Engineer: A loop tryptophan stands out at this site on the UPF0102 protein UV61_C0014G0016, from the Patescibacteria group.

The target sequence, possibly a single domain, is: MPANNLPKGKLGETLAADFLKRKGYQILLRNFHCRWGEIDLIAKFQNILIFVEVKTRWGTPFGTPEEAVTPWKIRSLVRTAEYFKMLHPTTPAQMQIDVVAIELNQQGKLLRINHLTNVTG

The starting minibinder is: MTFEEEVADLARTVEENPDLPDEEIFRRLVRLNERIVRESGGLSEEEIDALLDQLLAIARRVRARGQ

Co-folded model of the target and the binder:
Amino acid sequence: MPANNLPKGKLGETLAADFLKRKGYQILLRNFHCRWGEIDLIAKFQNILIFVEVKTRWGTPFGTPEEAVTPWKIRSLVRTAEYFKMLHPTTPAQMQIDVVAIELNQQGKLLRINHLTNVTG
Amino acid sequence: MTFEEEVADLARTVEENPDLPDEEIFRRLVRLNERIVRESGGLSEEEIDALLDQLLAIARRVRARGQ
Repeated sequence: MPANNLPKGKLGETLAADFLKRKGYQILLRNFHCRWGEIDLIAKFQNILIFVEVKTRWGTPFGTPEEAVTPWKIRSLVRTAEYFKMLHPTTPAQMQIDVVAIELNQQGKLLRINHLTNVTG
Repeated sequence: MTFEEEVADLARTVEENPDLPDEEIFRRLVRLNERIVRESGGLSEEEIDALLDQLLAIARRVRARGQ
């Protein structure tokens, strides 16, 4: 398993980025950080700016909603996304927040990727 | 001028000057945001966040009008 010695968060982020690229997303930035929080991936797709929260879990399949993004985390992501747009006014005006859930077995092998689009509605 | 007054003044400037380019407004918003974060001695974290949230709200309105 030497290819999977990355920190768990980094592995999940890399898998999410590769997955989105295969779906035709353009990755603009990774690990954007400001006062209100951070965004794991920022992407562009069909003139929409996509702010991505990557959630990684290990072991058993999804069975509970504990992987849901809390209302507080959503608020943090929205503030952070809006600040990013202030810094980069030429990016697309339409935005959405997505979640990419990465499921790995205990050895770090990819079992499933679930892409939840536009979770703020 | 207090930061509260500066934020209010910027909001008023945006309202009263529809021809001000959006990019100039965003530059002013970012600069004020950075000054508030850097020079906010004497303000609580809640007061700082309230000011910065107002700047984000201004940015939102500017983006909406430019579409």

How do they meet?

Analyst: Binder helices 2 and 3 cover the target's W36, Y83 and M86, with salt bridges to its R35, R79 and E82. Every structure and binding effect here is a computed prediction, not a measurement.

Engineer: What does the binder mutation E46→D do?

Analyst: Predicted affinity is essentially unchanged. Neither side chain at this helix 3 position makes lasting contact with the target, and the parent sequence stays.

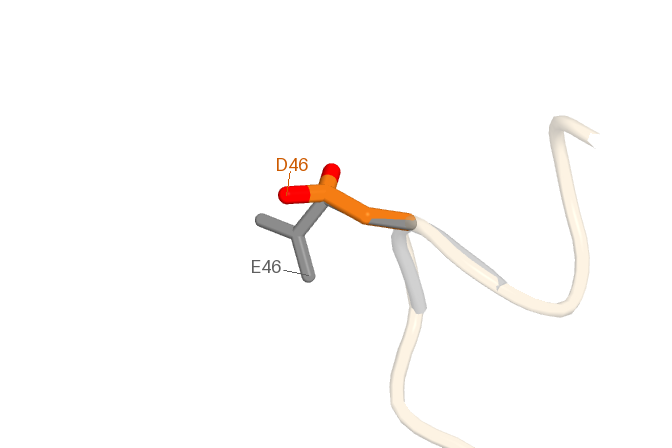
E46→D, with the old side chain gray and the new one orange; target residues, blue in other close-ups, are too distant to appear. Only one of the repeated predictions is pictured each time, with dashes for its possible hydrogen bonds; the description keeps to bonds found in a majority of the models.

Engineer: And L29→N/E45→K/Q67→H?

Analyst: That variant is expected to reduce affinity sharply. In the parent, L29 grazes target M86, Q67 grazes target A93, and E45 pairs with target R35. Lysine might repel that arginine, but the variant has no reliable placement, and no mutation can be singled out.

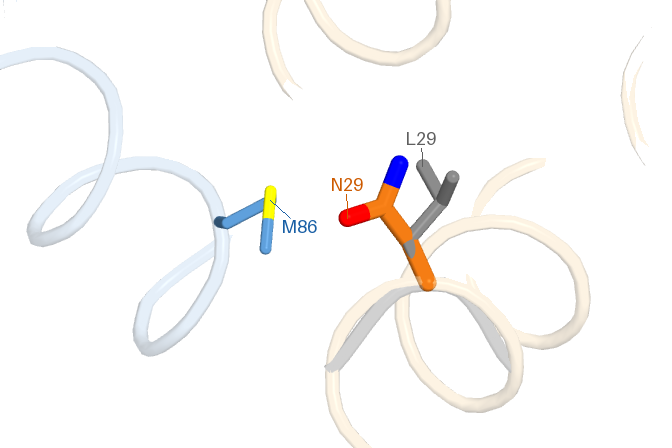
L29→N near target M86, overlaid on the parent's pose.

Engineer: What about R63→N in helix 3?

Analyst: It is predicted to diminish binding greatly. Binder R63 hydrogen-bonds to the backbone of target E82 and lies against target K85 despite their like charges. Asparagine may be too short to do this, though its pose is uncertain.

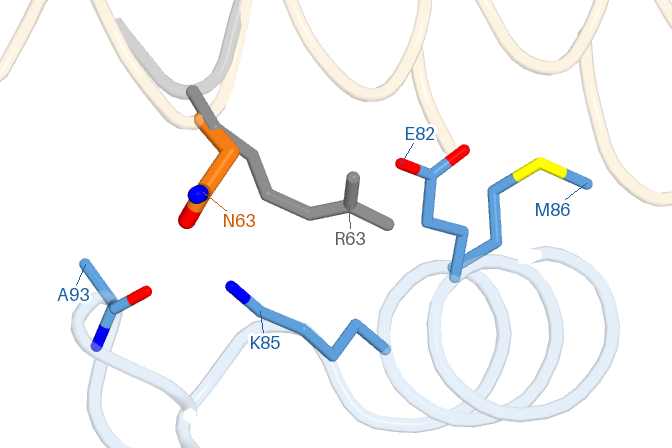
R63→N on the parent's pose, with target E82, K85, M86 and A93.

Engineer: How does F26→Q in helix 2 fare?

Analyst: It is expected to reduce affinity. The phenylalanine rests on target M86 and P89, whereas glutamine keeps only P89. Binder N33 picks up M86, but apparently cannot replace the nonpolar ring.

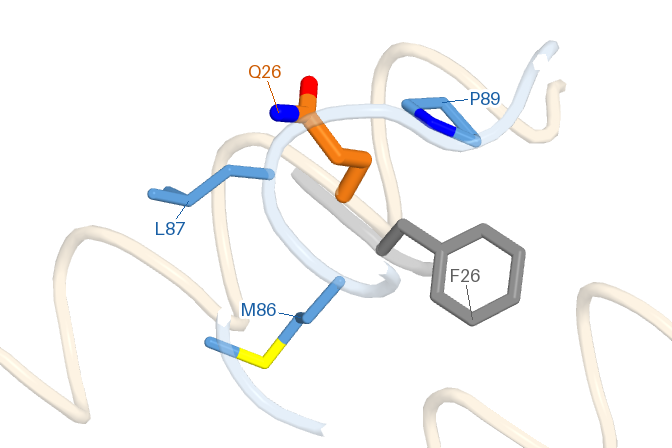
F26→Q beside target M86, L87 and P89.

Engineer: And D53→A in helix 3?

Analyst: On this parent, the mutation is predicted to diminish binding severely. Alanine cannot keep the salt bridge to target R79, which may be why no convincing pose emerges.

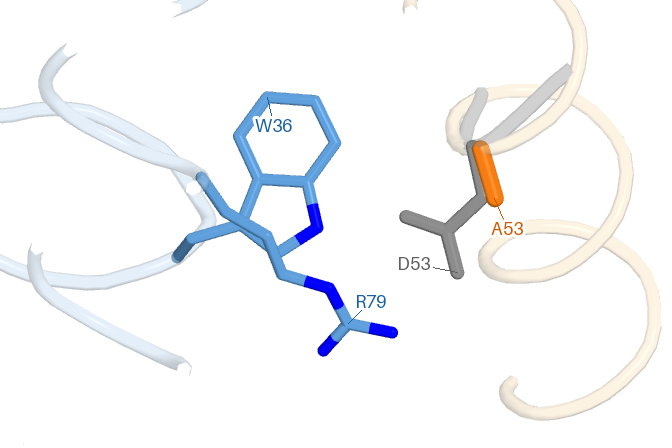
D53→A on the parent's pose, with target W36 and R79.

Engineer: What happens with E23→V?

Analyst: Binding is expected to stay about level. E23 in helix 2 only brushes target P89, and valine makes no consistent contact, so little seems to be at stake.

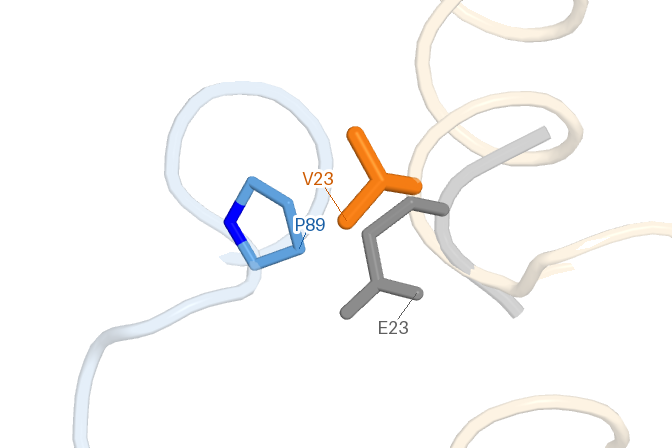
E23→V near target P89.

Engineer: How about N17→Y/V37→L/L52→F?

Analyst: Together they are expected to reduce affinity substantially. In the parent, loop residue N17 is off the interface, V37 skims target R35, and L52 sits against target W36. A ring at 52 might crowd the tryptophan, but the pose is unreliable and the mutations are not separated.

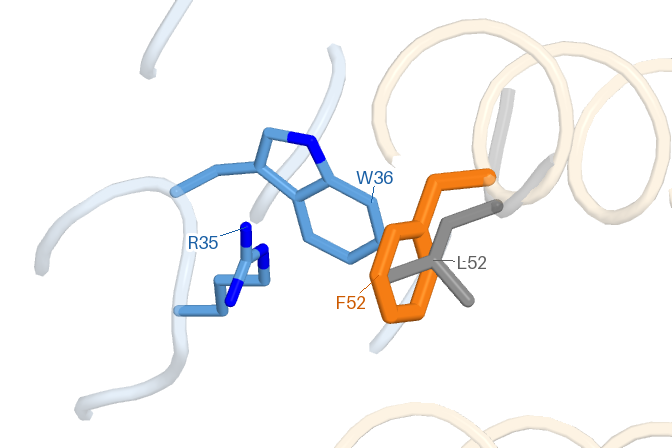
L52→F on the parent's pose, with target R35 and W36.

Engineer: And R63→Q?

Analyst: Glutamine is predicted to diminish binding steeply. It only brushes target K85 and M86, without the hydrogen bond to target E82, and binder L56 loses target R79. With both amides faring poorly, arginine's reach or its charged tip probably matters.

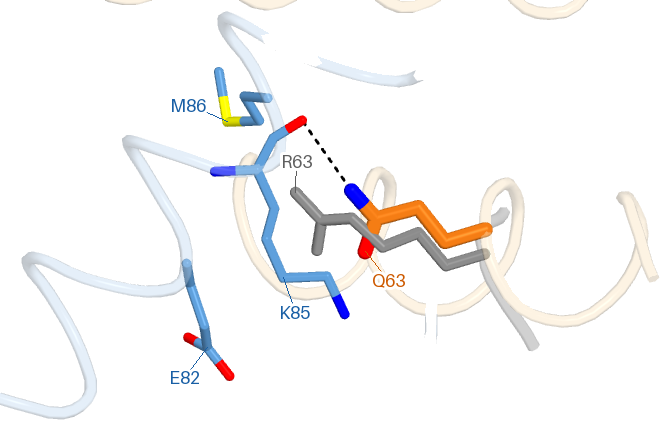
R63→Q with target E82, K85 and M86.

Engineer: What does N33→F/R38→E/E46→D do?

Analyst: This variant is predicted to boost binding, and it becomes the parent sequence. Where N33 in helix 2 touches target Y83, F33 spans W36, Y83 and M86. Binder D49 gains packing and a hydrogen bond with target W36, and binder L52 meets target R35. Positions 38 and 46 make no stable contact before or after. A ring filling a hydrophobic patch is a plausible explanation, although that mutation is not tested alone.

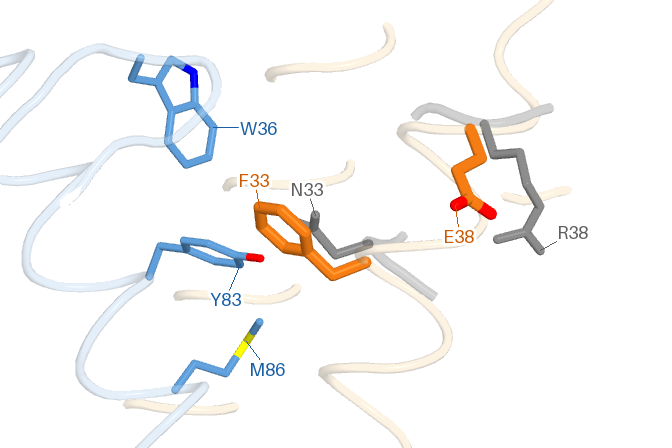
N33→F/R38→E with target W36, Y83 and M86.

Engineer: And Q54→R?

Analyst: It is expected to enhance affinity and is carried forward. Neither residue at this helix 3 position engages the target steadily, so the contacts do not explain the gain.

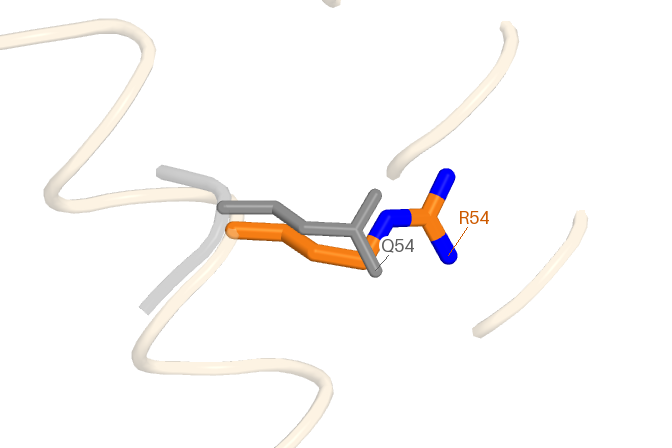
Q54→R, with no target residue near enough to draw.

Engineer: What about L55→Y next door?

Analyst: Tyrosine is predicted to diminish binding markedly. Binder L55 lightly touches target M86, and the variant cannot be placed with confidence. The bulkier ring may not fit.

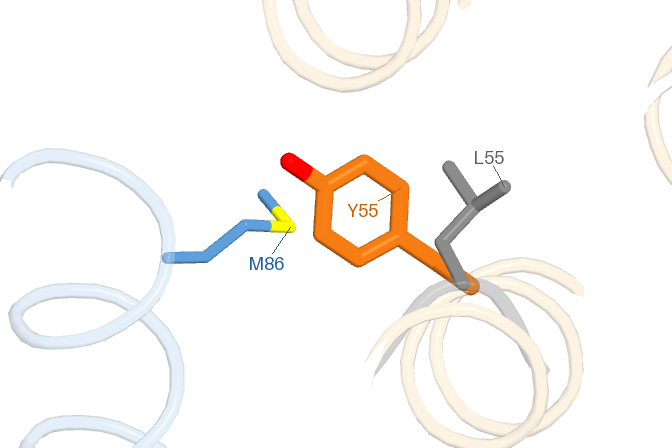
L55→Y near target M86, overlaid on the parent's pose.

Engineer: How does D53→A fare on the current parent?

Analyst: Here it is predicted to boost binding, and it joins the parent sequence. Position 53 gives up its salt bridge to target R79, and the pose shifts. Binder E45 and D49 release target R35, and D49 loses its hydrogen bond to target W36. In exchange, binder F33 reaches target E82, while binder E34 packs against and hydrogen-bonds to target Y83.

In the new pose, binder E45 and D49 pair with target R79. The mutations adopted since the earlier D53→A variant may make this arrangement accessible, which would explain the opposite outcomes.

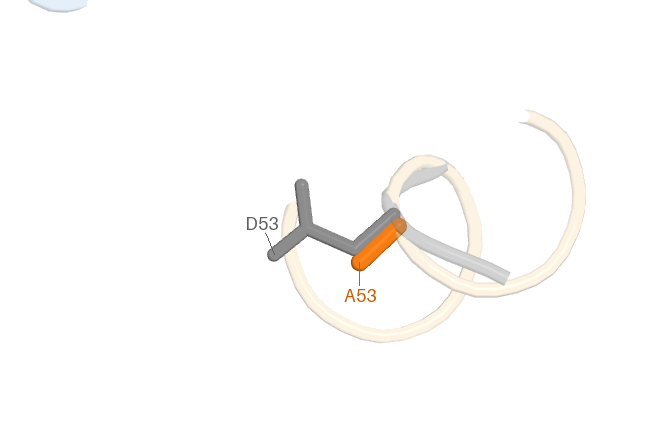
D53→A, with the old binder overlaid on the new pose and no target residue near enough to draw.

Engineer: And D49→E/L55→I/R63→Q?

Analyst: The combination is expected to reduce affinity greatly. D49 bridges target R75 and R79, but E49 keeps only R79. I55 sits more firmly on target M86 than leucine does. Q63 keeps the hydrogen bond that R63 now makes to the backbone of target P89 and adds one to T91, but loses A93. Binder E45 and D46 also let go of target R75, and E45 loses its backbone hydrogen bond to target R79. The thinner network around these arginines may be responsible, though no mutation is isolated.

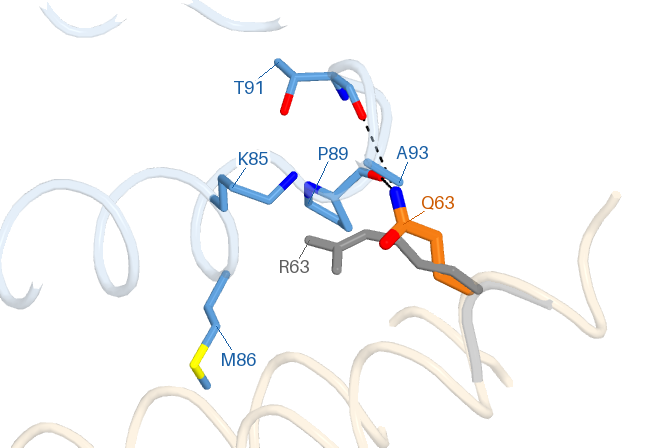
R63→Q with target K85, M86, P89, T91 and A93.

Engineer: What does F33→T do?

Analyst: It is predicted to diminish binding drastically, and leaves no dependable pose. The small, polar threonine presumably cannot cover target W36, E82, Y83 and M86 as the ring does.

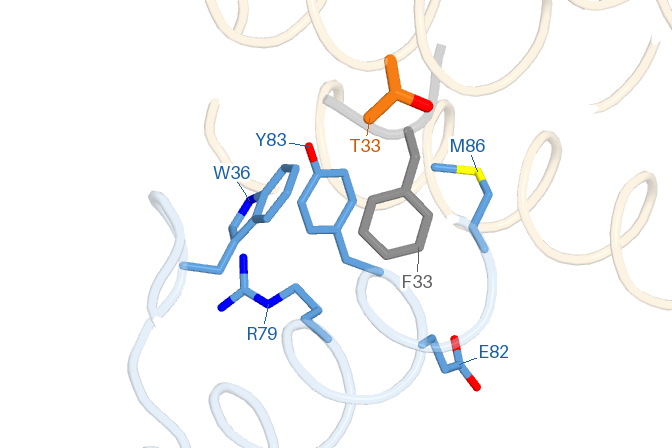
F33→T with target W36, R79, E82, Y83 and M86.

Engineer: How about E34→R/E45→A/R63→Y?

Analyst: These mutations are expected to reduce affinity by a wide margin. They replace E34, which holds target Y83, E45, which engages target R75 and R79, and R63, which reaches target P89 and A93. Without a trustworthy pose, the cost cannot be divided among them.

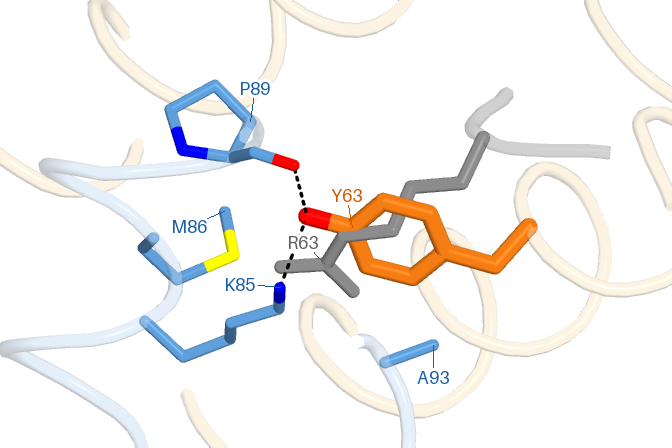
R63→Y with target K85, M86, P89 and A93.

Engineer: And L52→F alone?

Analyst: It is predicted to diminish binding strongly. Both side chains lie against target R79, but binder L29 loses target M86 and binder E38 loses its packing on target W36. The extra bulk may push helix 2 out of position.

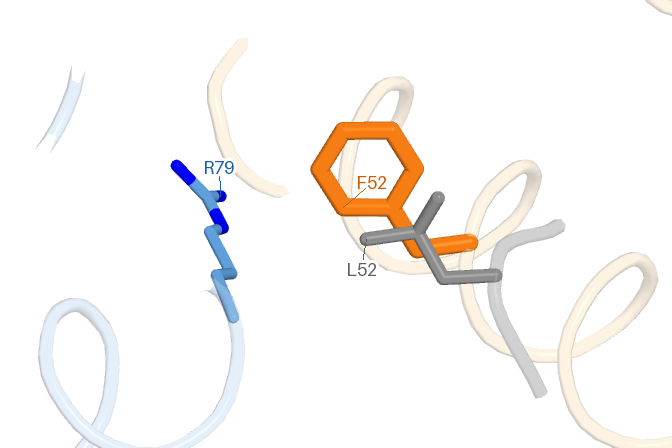
L52→F beside target R79.

Engineer: What about E45→W?

Analyst: Expected affinity is much reduced. Tryptophan lies against target R79 but gives up the salt bridge and backbone hydrogen bond there, along with packing on target R75. Binder L29, F33 and I48 lose target M86, E82 and R79, respectively. A large neutral ring seems a poor substitute for an acid among arginines.

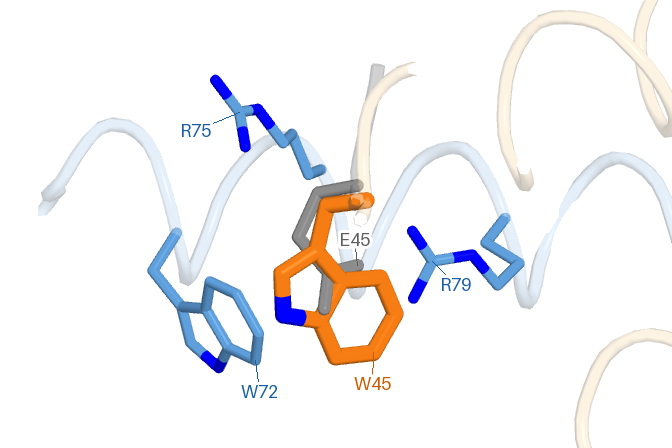
E45→W with target W72, R75 and R79.

Engineer: Which design comes out best overall?

Analyst: The one carrying N33→F/R38→E/E46→D/D53→A/Q54→R. Together these are expected to enhance affinity greatly over the start, with a confidently modelled interface.

Its sequence is: MTFEEEVADLARTVEENPDLPDEEIFRRLVRLFERIVEESGGLSEDEIDALLARLLAIARRVRARGQ

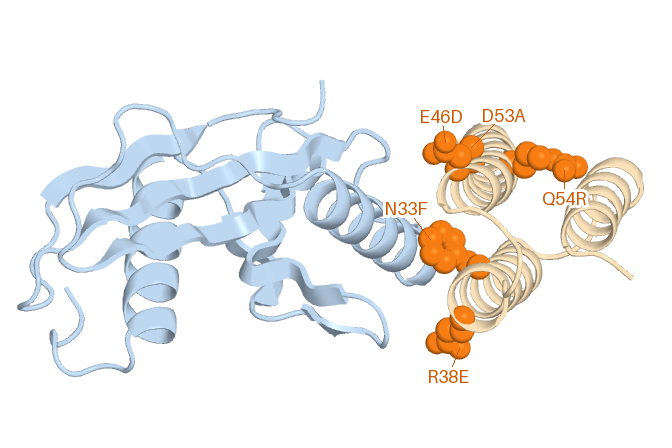
The final complex, with the target pale blue, the binder pale orange and side chains that differ from the start as orange spheres.

Engineer: So what does this target want from a binder?

Analyst: The predictions favor a nonpolar center bordered by acids. Binder F33 covers target W36, Y83 and M86, helped by binder L29, V30 and L56 around the methionine. Binder F26 rests on target P89, and binder E34 hydrogen-bonds to target Y83. Acids at binder positions 45, 46 and 49 meet target R75 and R79, while binder E38 pairs with target R35. Arginine is preferred at binder position 63, where it reaches the target backbone.

They disfavor polar replacements for the binder's rings at 26 and 33, aromatic bulk at 45, 52 and 55, and amides at 63. Position 53 depends on context: aspartate is favored in the starting design, but alanine in the later parent, where other acids serve target R79.